The target was an FAD-binding oxidoreductase from Pseudomonadota, possibly a single domain of it: MMMRILLAIGLAGFFVPSNANSLQKLAPFSTDGCSLFPNGTPEKPNLWLHCCKAHDLDYWQGGTRAQRLLSDLKLQQCVADTGQAEIAILMFNGVRVGGSPALPTPFRWGYGWPFSKKYGELTAIERYQIKQLFPAKYLVQ

The starting design was a 94-residue minibinder: MSEDLEELFEEVYEVLKDMSTEEAREFLRGLLSAYAKDNDEIIDKIIDAAENGDEEEVIKLIKKIFKKNGYPEYGASALIAIIDVAIKIRREKQ

Predicted complex (target, then binder):
């Protein structure tokens, strides 16, 4: 009884919770492979699909600007390792622009989070959510 | 301008500066397809406006797409910035 009266006074008088939305919720991991780009050649239609899926896992988690660059360089190397060095350059250039967190796409850096999330070190709470939702098939023993 | 928009502007310049006109056109078409879905007509209008240096028409058309589809207004600014860099590069090459 006394606690309800105190809560009502605190909420009714002087407070609009500005920080009630500060906690961002991570969506479950999903991937469409190489967004807006083929997953391979006509002869081998999934040749570099695994490169895009690994890249999507990094992008889902988000993080710092430097971490995005490292993820994009890993994509380039992965695609080049299939023998497709020119395609690897095209894909790298594509994600440097199209993967920007400023663009409201389902494949932007940090796409597991709301669009309002930008660059930054992942917090302990964010890392915990990543751990809880991390897809089992990508776990390393 | 925010850090993510400043980075985007710089990256767009670095990516587009060495592209031919046709390569840049195809790059922009691919990017715009994420927002216009299957509306090739409006994509063509935006690219044509950008090639003509008609910045006001580019802004108008991008804002129309974003309003129609309920996309965040911040993202319209980002996409306009990409197109503005493409216009700047074309003017520099003459």
């Amino acid at each position: 009884m006394m606690m309800r009266i105190l809560l009502a006074i605190g909420l009714a008088g002087f407070f609009v919770p500005s920080n009630a939305n500060s906690l961002q919720k991570l969506a479950p991991f999903s991937t469409d492979g190489c967004s807006l780009f083929p997953n391979g050649t006509p002869e081998k239609p999934n040749l570099w699909l695994h490169c895009c899926k690994a890249h999507d896992l990094d992008y889902w988690q988000g993080g710092t600007r430097a971490q995005r660059l490292l993820s994009d360089l890993k994509l380039q190397q992965c695609v080049a390792d299939t023998g497709q060095a020119e395609i690897a350059i095209l894909m790298f250039n594509g994600v440097r622009v199209g993967g920007s967190p400023a663009l409201p796409t389902p494949f932007r850096w940090g796409y597991g989070w709301p669009f309002s999330k930008k660059y930054g070190e992942l917090t302990a709470i964010e890392r915990y959510q990543i751990k809880q939702l991390f897809p089992a098939k990508y776990l390393v023993q | 301008m925010s850090e993510d928009l400043e980075e985007l502007f710089e990256e767009v310049y670095e990516v587009l500066k060495d592209m031919s006109t046709e390569e840049a056109r195809e790059f922009l078409r691919g990017l715009l397809s994420a927002y216009a879905k299957d509306n090739d007509e409006i994509i063509d209008k935006i690219i044509d406006a950008a090639e003509n240096g008609d910045e006001e028409e580019v802004i108008k058309l991008i804002k129309k797409i974003f309003k129609k589809n309920g996309y965040p207004e911040y993202g319209a600014s980002a996409l306009i910035a990409i197109i503005d860099v493409a216009i700047k590069i074309r003017r520099e090459k003459q």

The target site included a helical stretch with Asn93, Gly94 and Val97, followed by a largely nonpolar loop from Ala102 to Thr105. Alongside lay Phe115, Tyr119 and the positively charged Arg65, Arg68, Arg96 and Lys118. All structures and binding outcomes here were computed, not measured. Each candidate was made from, and compared with, the best design so far, called the parent sequence.

The first candidate carried Tyr35Leu in binder helix 2, where the tyrosine rested against target Pro104 and Thr105. It was predicted to bind more loosely than the parent sequence. Leucine kept both neighbors, but binder Glu7 lost its salt bridges to target Arg68 and Arg96, so the cost may have arisen elsewhere in the interface.

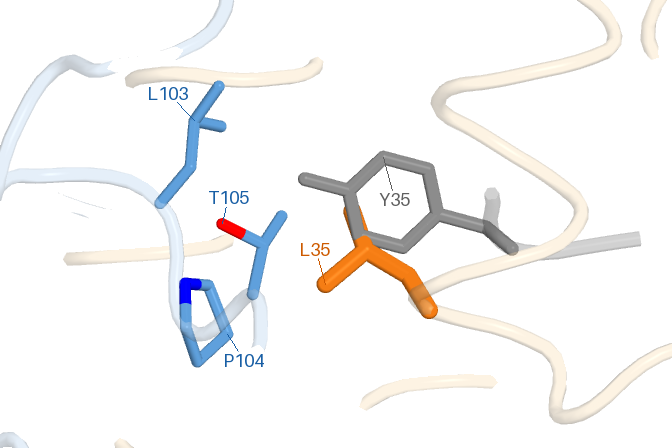
Tyr35Leu, with the old side chain in gray, the new one in orange, and target Leu103, Pro104 and Thr105 in blue. Dashes in these pictures mark polar contacts in a single prediction; the discussion ignores those that don't recur across predictions.

Phe66Tyr added a hydroxyl to a ring in binder helix 4 that also lay against target Pro104. Modelled engagement was severely impaired. The tyrosine only grazed the proline, and binder Pro72 came away from target Pro104 and Phe115. This nonpolar spot probably had little room for a polar group.

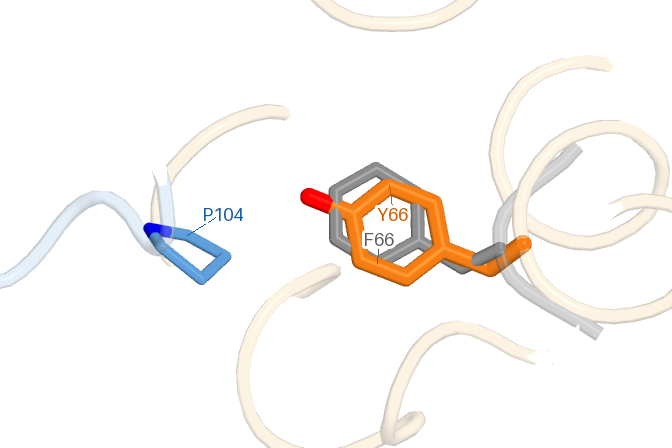
Phe66Tyr beside target Pro104.

Val15Thr altered a residue in binder helix 1 that touched target Asn93 and Val97. Predicted binding dropped. Threonine held on to Val97 but lost Asn93. Since it has nearly the shape of valine, trading a methyl for a hydroxyl was the likely problem.

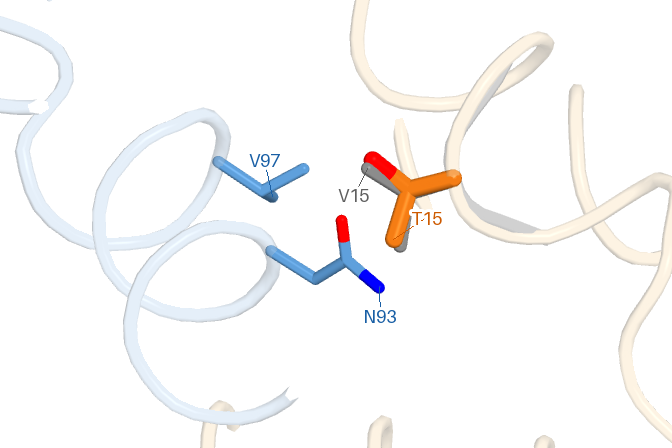
Val15Thr with target Asn93 and Val97.

Leu31Ile reshaped a side chain in binder helix 2 that only brushed target Gly98 and Leu103. The candidate came out as a probably tighter binder and became the parent sequence. Isoleucine settled against target Val97, while binder Ile82 also reached Val97 and binder Phe27 gained target Asn93. Branching closer to the backbone seemingly gave a better fit around the target helix.

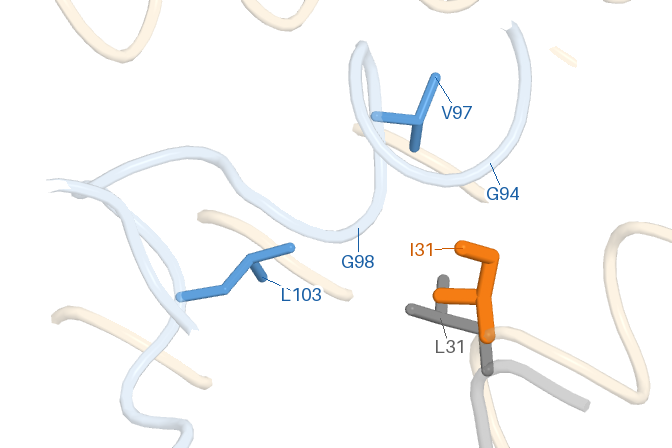
Leu31Ile near target Gly94, Val97, Gly98 and Leu103.

Next came Asp4Glu/Gly30Leu. In binder helix 1, Asp4 met target Ala102 and Tyr119, while Gly30 in helix 2 scarcely reached target Leu36. With these mutations, engagement was expected to suffer badly. Glu4 added target Pro101 and Lys118 plus a hydrogen bond to the Tyr119 backbone, and Leu30 leaned on Leu36. Although binder Ile82 lost target Val97, the contacts did not readily explain so large a decline.

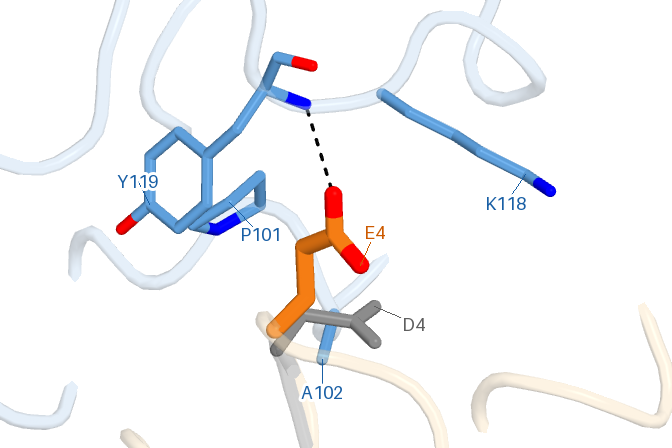
Asp4Glu with target Pro101, Ala102, Lys118 and Tyr119, the old binder overlaid on the new pose.

Leu8Lys replaced a leucine in binder helix 1 that sat against target Val97. Computed binding fell steeply, and the binder could not be placed reliably on the target. That left no contacts to inspect, but burying a charge beside a valine would plausibly be costly.

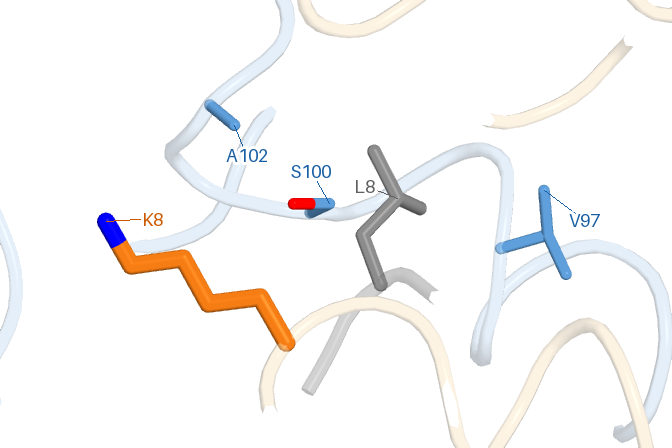
Leu8Lys laid onto the earlier pose, near target Val97, Ser100 and Ala102.

Tyr74Trp/Ile82Leu changed binder helix 5, where Tyr74 touched target Ala102, Phe115 and Lys118, and Ile82 spanned target Val97 and Leu103. The pair was flagged as probably far looser than the parent sequence. Tryptophan exchanged Lys118 for target Pro104, and leucine kept only Leu103. Either the bulkier ring or the lost Val97 contact could have been responsible.

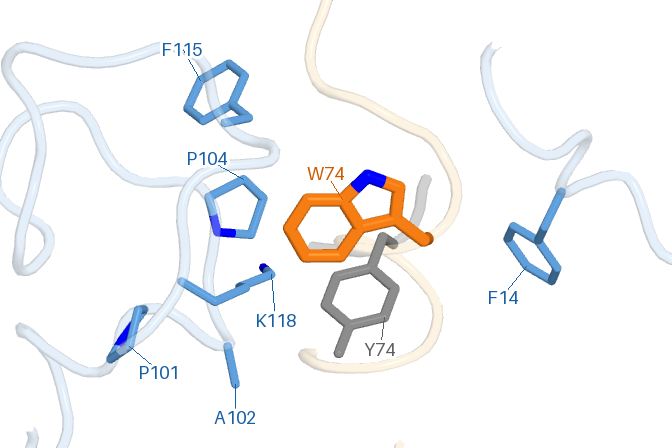
Tyr74Trp among target residues including Ala102, Pro104, Phe115 and Lys118.

Val12Ala/Tyr35Leu trimmed the binder's helix 1 valine on target Val97 and revisited its tyrosine on target Pro104 and Thr105. Predicted engagement was preserved, and the parent sequence stayed. Both new residues kept those partners. Tyr35Leu had been unfavorable alone, so Val12Ala or the inherited Ile31 may have offset it, though the contacts did not show how.

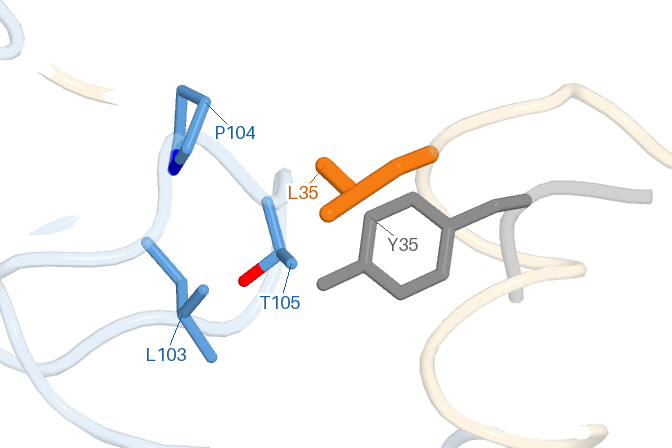
Tyr35Leu beside target Leu103, Pro104 and Thr105.

Ala78Ser put a hydroxyl on a small residue in binder helix 5 that nestled against target Ala102. Modelled binding dropped sharply, even though serine kept the contact and hydrogen-bonded to the Ala102 backbone. That bond perhaps failed to repay the cost of stripping water from the hydroxyl and fitting it into a narrow space.

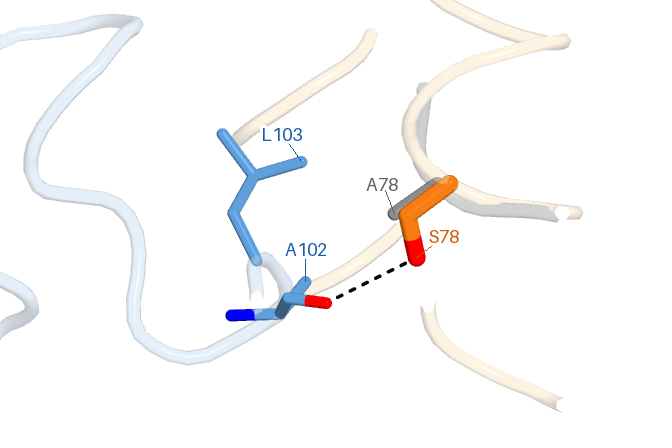
Ala78Ser with target Ala102 and Leu103.

Phe27Asp/Leu79Trp replaced a ring in binder helix 2 that covered target Asn93 and Val97, along with a helix 5 leucine that skimmed target Leu103. The prediction was for much looser binding. Aspartate hydrogen-bonded to Asn93 but gave up Val97, tryptophan hardly reached Val97, and the binder shifted position. Losing nonpolar cover was a plausible cause, though the tryptophan's bulk may also have mattered.

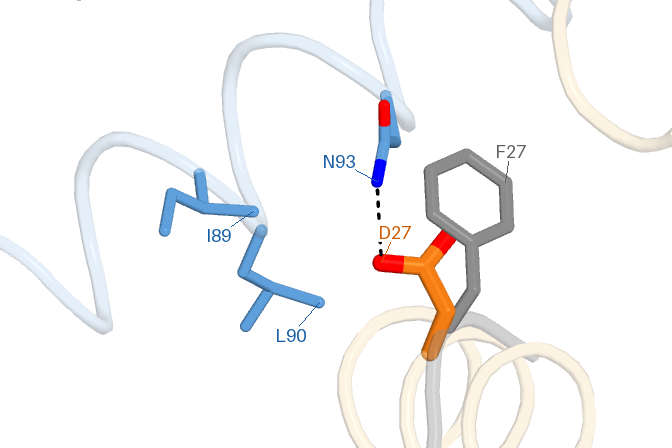
Phe27Asp with target Ile89, Leu90 and Asn93, the old binder overlaid on the new pose.

Arg91Gln changed a position in binder helix 5 that had no lasting contact with the target. Engagement was expected to hold steady, and the mutation was not kept. Glutamine also stayed clear of the target, presumably making the lost charge unimportant.

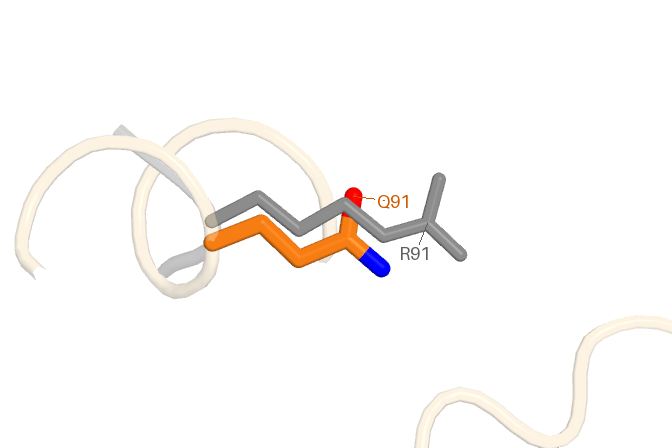
Arg91Gln, with no target residue close enough to draw.

Glu7Asp/Phe27Ile followed. In binder helix 1, Glu7 formed salt bridges with target Arg65, Arg68 and Arg96 and a hydrogen bond with Tyr119, while binder Phe27 lay on target Asn93 and Val97. Predicted binding stayed level, leaving the parent sequence in place. The shorter aspartate reached only Arg65, but binder Glu11 picked up Arg65 and Arg68, possibly compensating. Isoleucine kept the ring's partners and added target Gly94, suggesting that position 27 need not be aromatic.

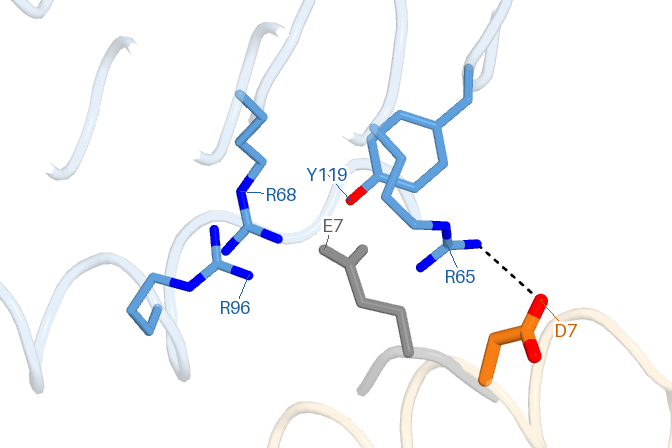
Glu7Asp facing target Arg65, Arg68, Arg96 and Tyr119.

Val12Asp returned to the binder's helix 1 valine against target Val97. It registered as probably far weaker, and no dependable bound arrangement emerged. Alanine had been tolerated here alongside Tyr35Leu, so a charge against a nonpolar surface was a likelier cause than the loss of valine's shape.

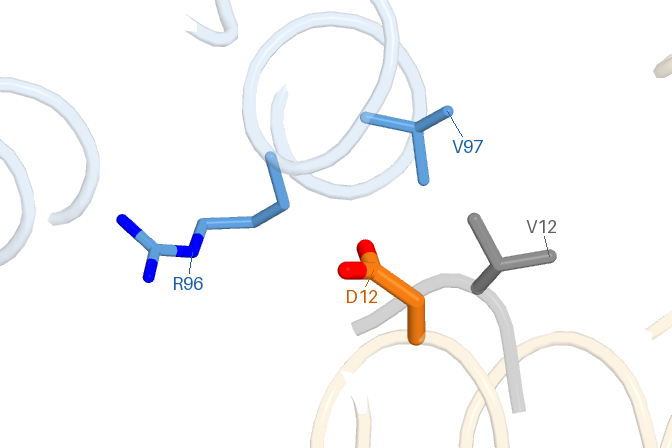
Val12Asp laid onto the earlier pose, beside target Arg96 and Val97.

Ile31Val shortened the side chain in binder helix 2 that pressed on target Val97. Computed engagement was impaired. Valine made only glancing contact, binder Phe27 lost target Asn93, and binder Ile82 lost Val97. This undid the gains from Leu31Ile, implying that isoleucine's length mattered as well as its branching.

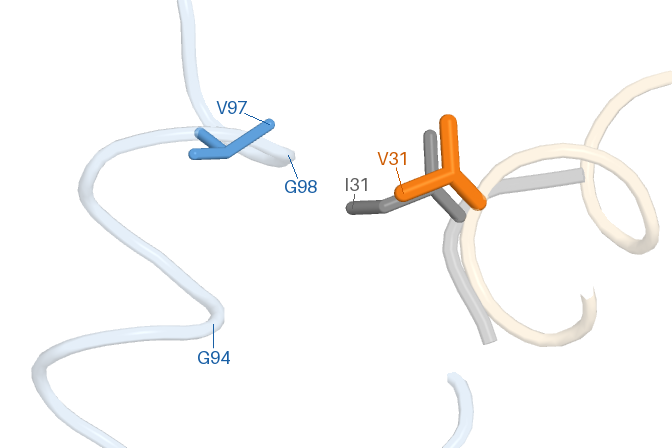
Ile31Val near target Gly94, Val97 and Gly98.

Glu7Asn/Tyr74Glu removed the binder's charge at position 7, which engaged the target arginines and Tyr119, and added one at position 74, which touched target Ala102, Phe115 and Lys118. Predicted binding rose, and this candidate became the parent sequence. Asn7 hydrogen-bonded to target Arg65 through both side chain and backbone, while binder Glu11 gained salt bridges to Arg65 and Arg68. Glu74 stayed on Phe115 and formed a salt bridge with Lys118. The rearranged charges may have suited this basic surface, but neither mutation could be credited alone.

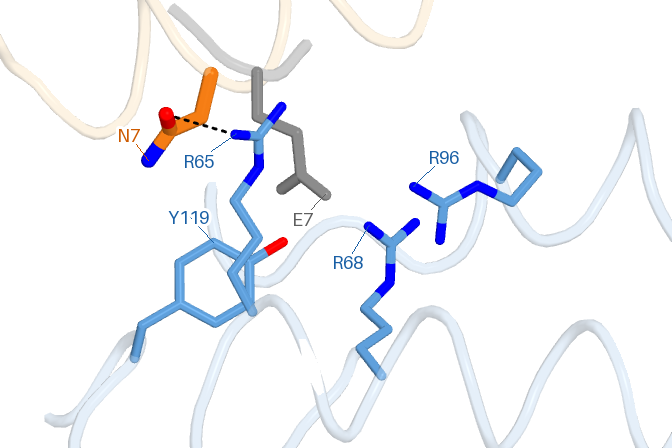
Glu7Asn with target Arg65, Arg68, Arg96 and Tyr119.

Tyr35Leu/Ala78Gly shrank binder residues along the target loop, where Tyr35 met Pro104 and Thr105, and Ala78 met Ala102 and Leu103. The candidate was predicted to be looser than its parent. Leucine retained its partners, but glycine nearly lost touch with the loop, and the salt bridge from binder Glu74 to target Lys118 disappeared. The missing methyl may have left a gap, although Tyr35Leu could also have contributed.

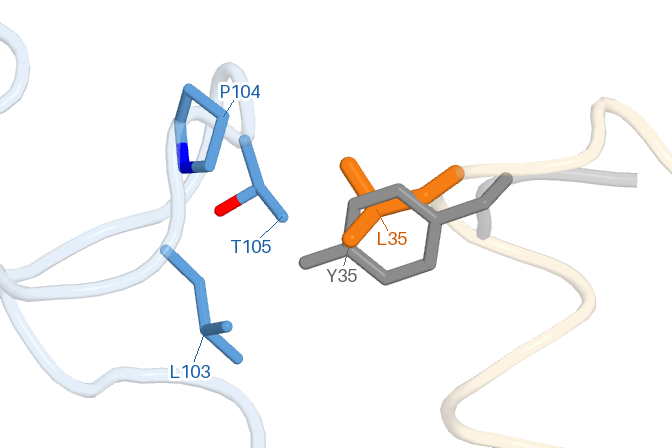
Tyr35Leu next to target Leu103, Pro104 and Thr105.

Glu74Asn neutralized the residue in binder helix 5 that rested on target Phe115 and paired with Lys118. Modelled engagement was essentially unchanged, and the parent sequence was retained. Asparagine lost the salt bridge and only brushed Phe115. The earlier gain therefore probably owed more to Asn7, or to removing Tyr74, than to that bridge.

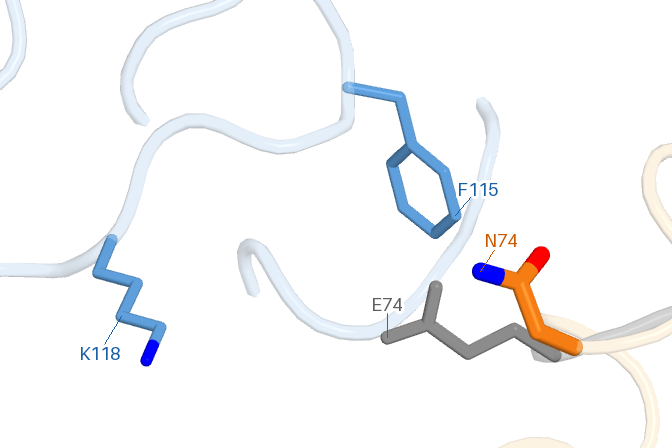
Glu74Asn beside target Phe115 and Lys118.

Glu11Asp shortened the acid in binder helix 1 that bridged target Arg65, Arg68 and Arg96 and hydrogen-bonded to Tyr119. Predicted binding remained about level, and Glu11 was kept. Aspartate preserved the salt bridges, while the Tyr119 bond vanished, as did the backbone bond from binder Asn7 to Arg65. Charge seemed to count for more than reach here.

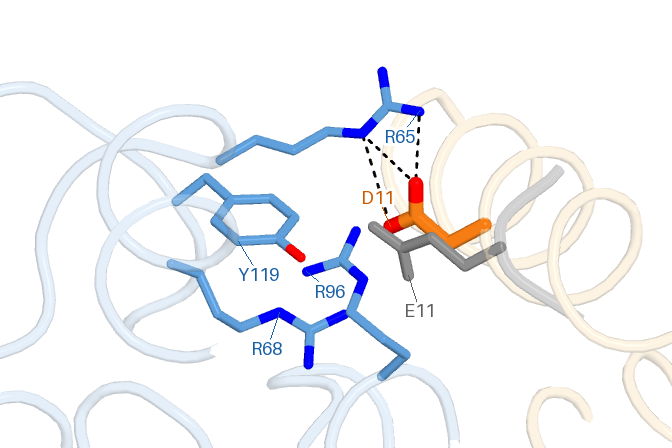
Glu11Asp facing target Arg65, Arg68, Arg96 and Tyr119.

The best design overall carried Glu7Asn/Leu31Ile/Tyr74Glu. It had a confidently modelled interface and was predicted to bind far better than the starting design.

Its sequence was: MSEDLENLFEEVYEVLKDMSTEEAREFLRGILSAYAKDNDEIIDKIIDAAENGDEEEVIKLIKKIFKKNGYPEEGASALIAIIDVAIKIRREKQ

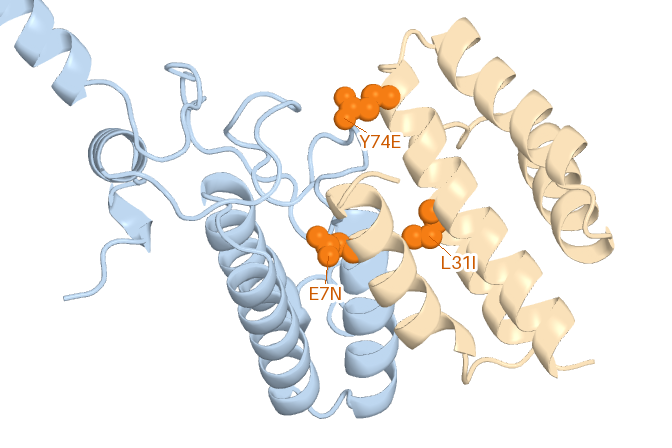
The final complex, with the target in pale blue, the binder in pale orange, and the side chains changed from the start as orange spheres.

Above all, the predictions favored nonpolar cover for target Val97, supplied by binder Val12, Val15, Phe27, Ile31 and Ile82. Isoleucine at 31, the only improvement traced to a single mutation, beat both leucine and valine. Alanine at 12 and isoleucine at 27 were tolerated within paired mutations. Along the target loop, the favored arrangement was a small alanine at binder position 78 against Ala102 and Leu103, with binder Phe66, Pro72 and, less decisively, Tyr35 around Pro104.

At the charged edge, the predictions favored either acid at binder position 11 facing the target arginines, with binder Asn7 and Glu10 beside target Arg65. Binder position 74 accepted glutamate or asparagine. They argued against lysine at binder position 8, aspartate at 12, and hydroxyl groups at 15, 66 or 78, as well as the pairs that enlarged positions 4 and 30 or introduced tryptophan at 74 or 79. On this target, a new hydrogen bond was no predicted substitute for a close nonpolar fit.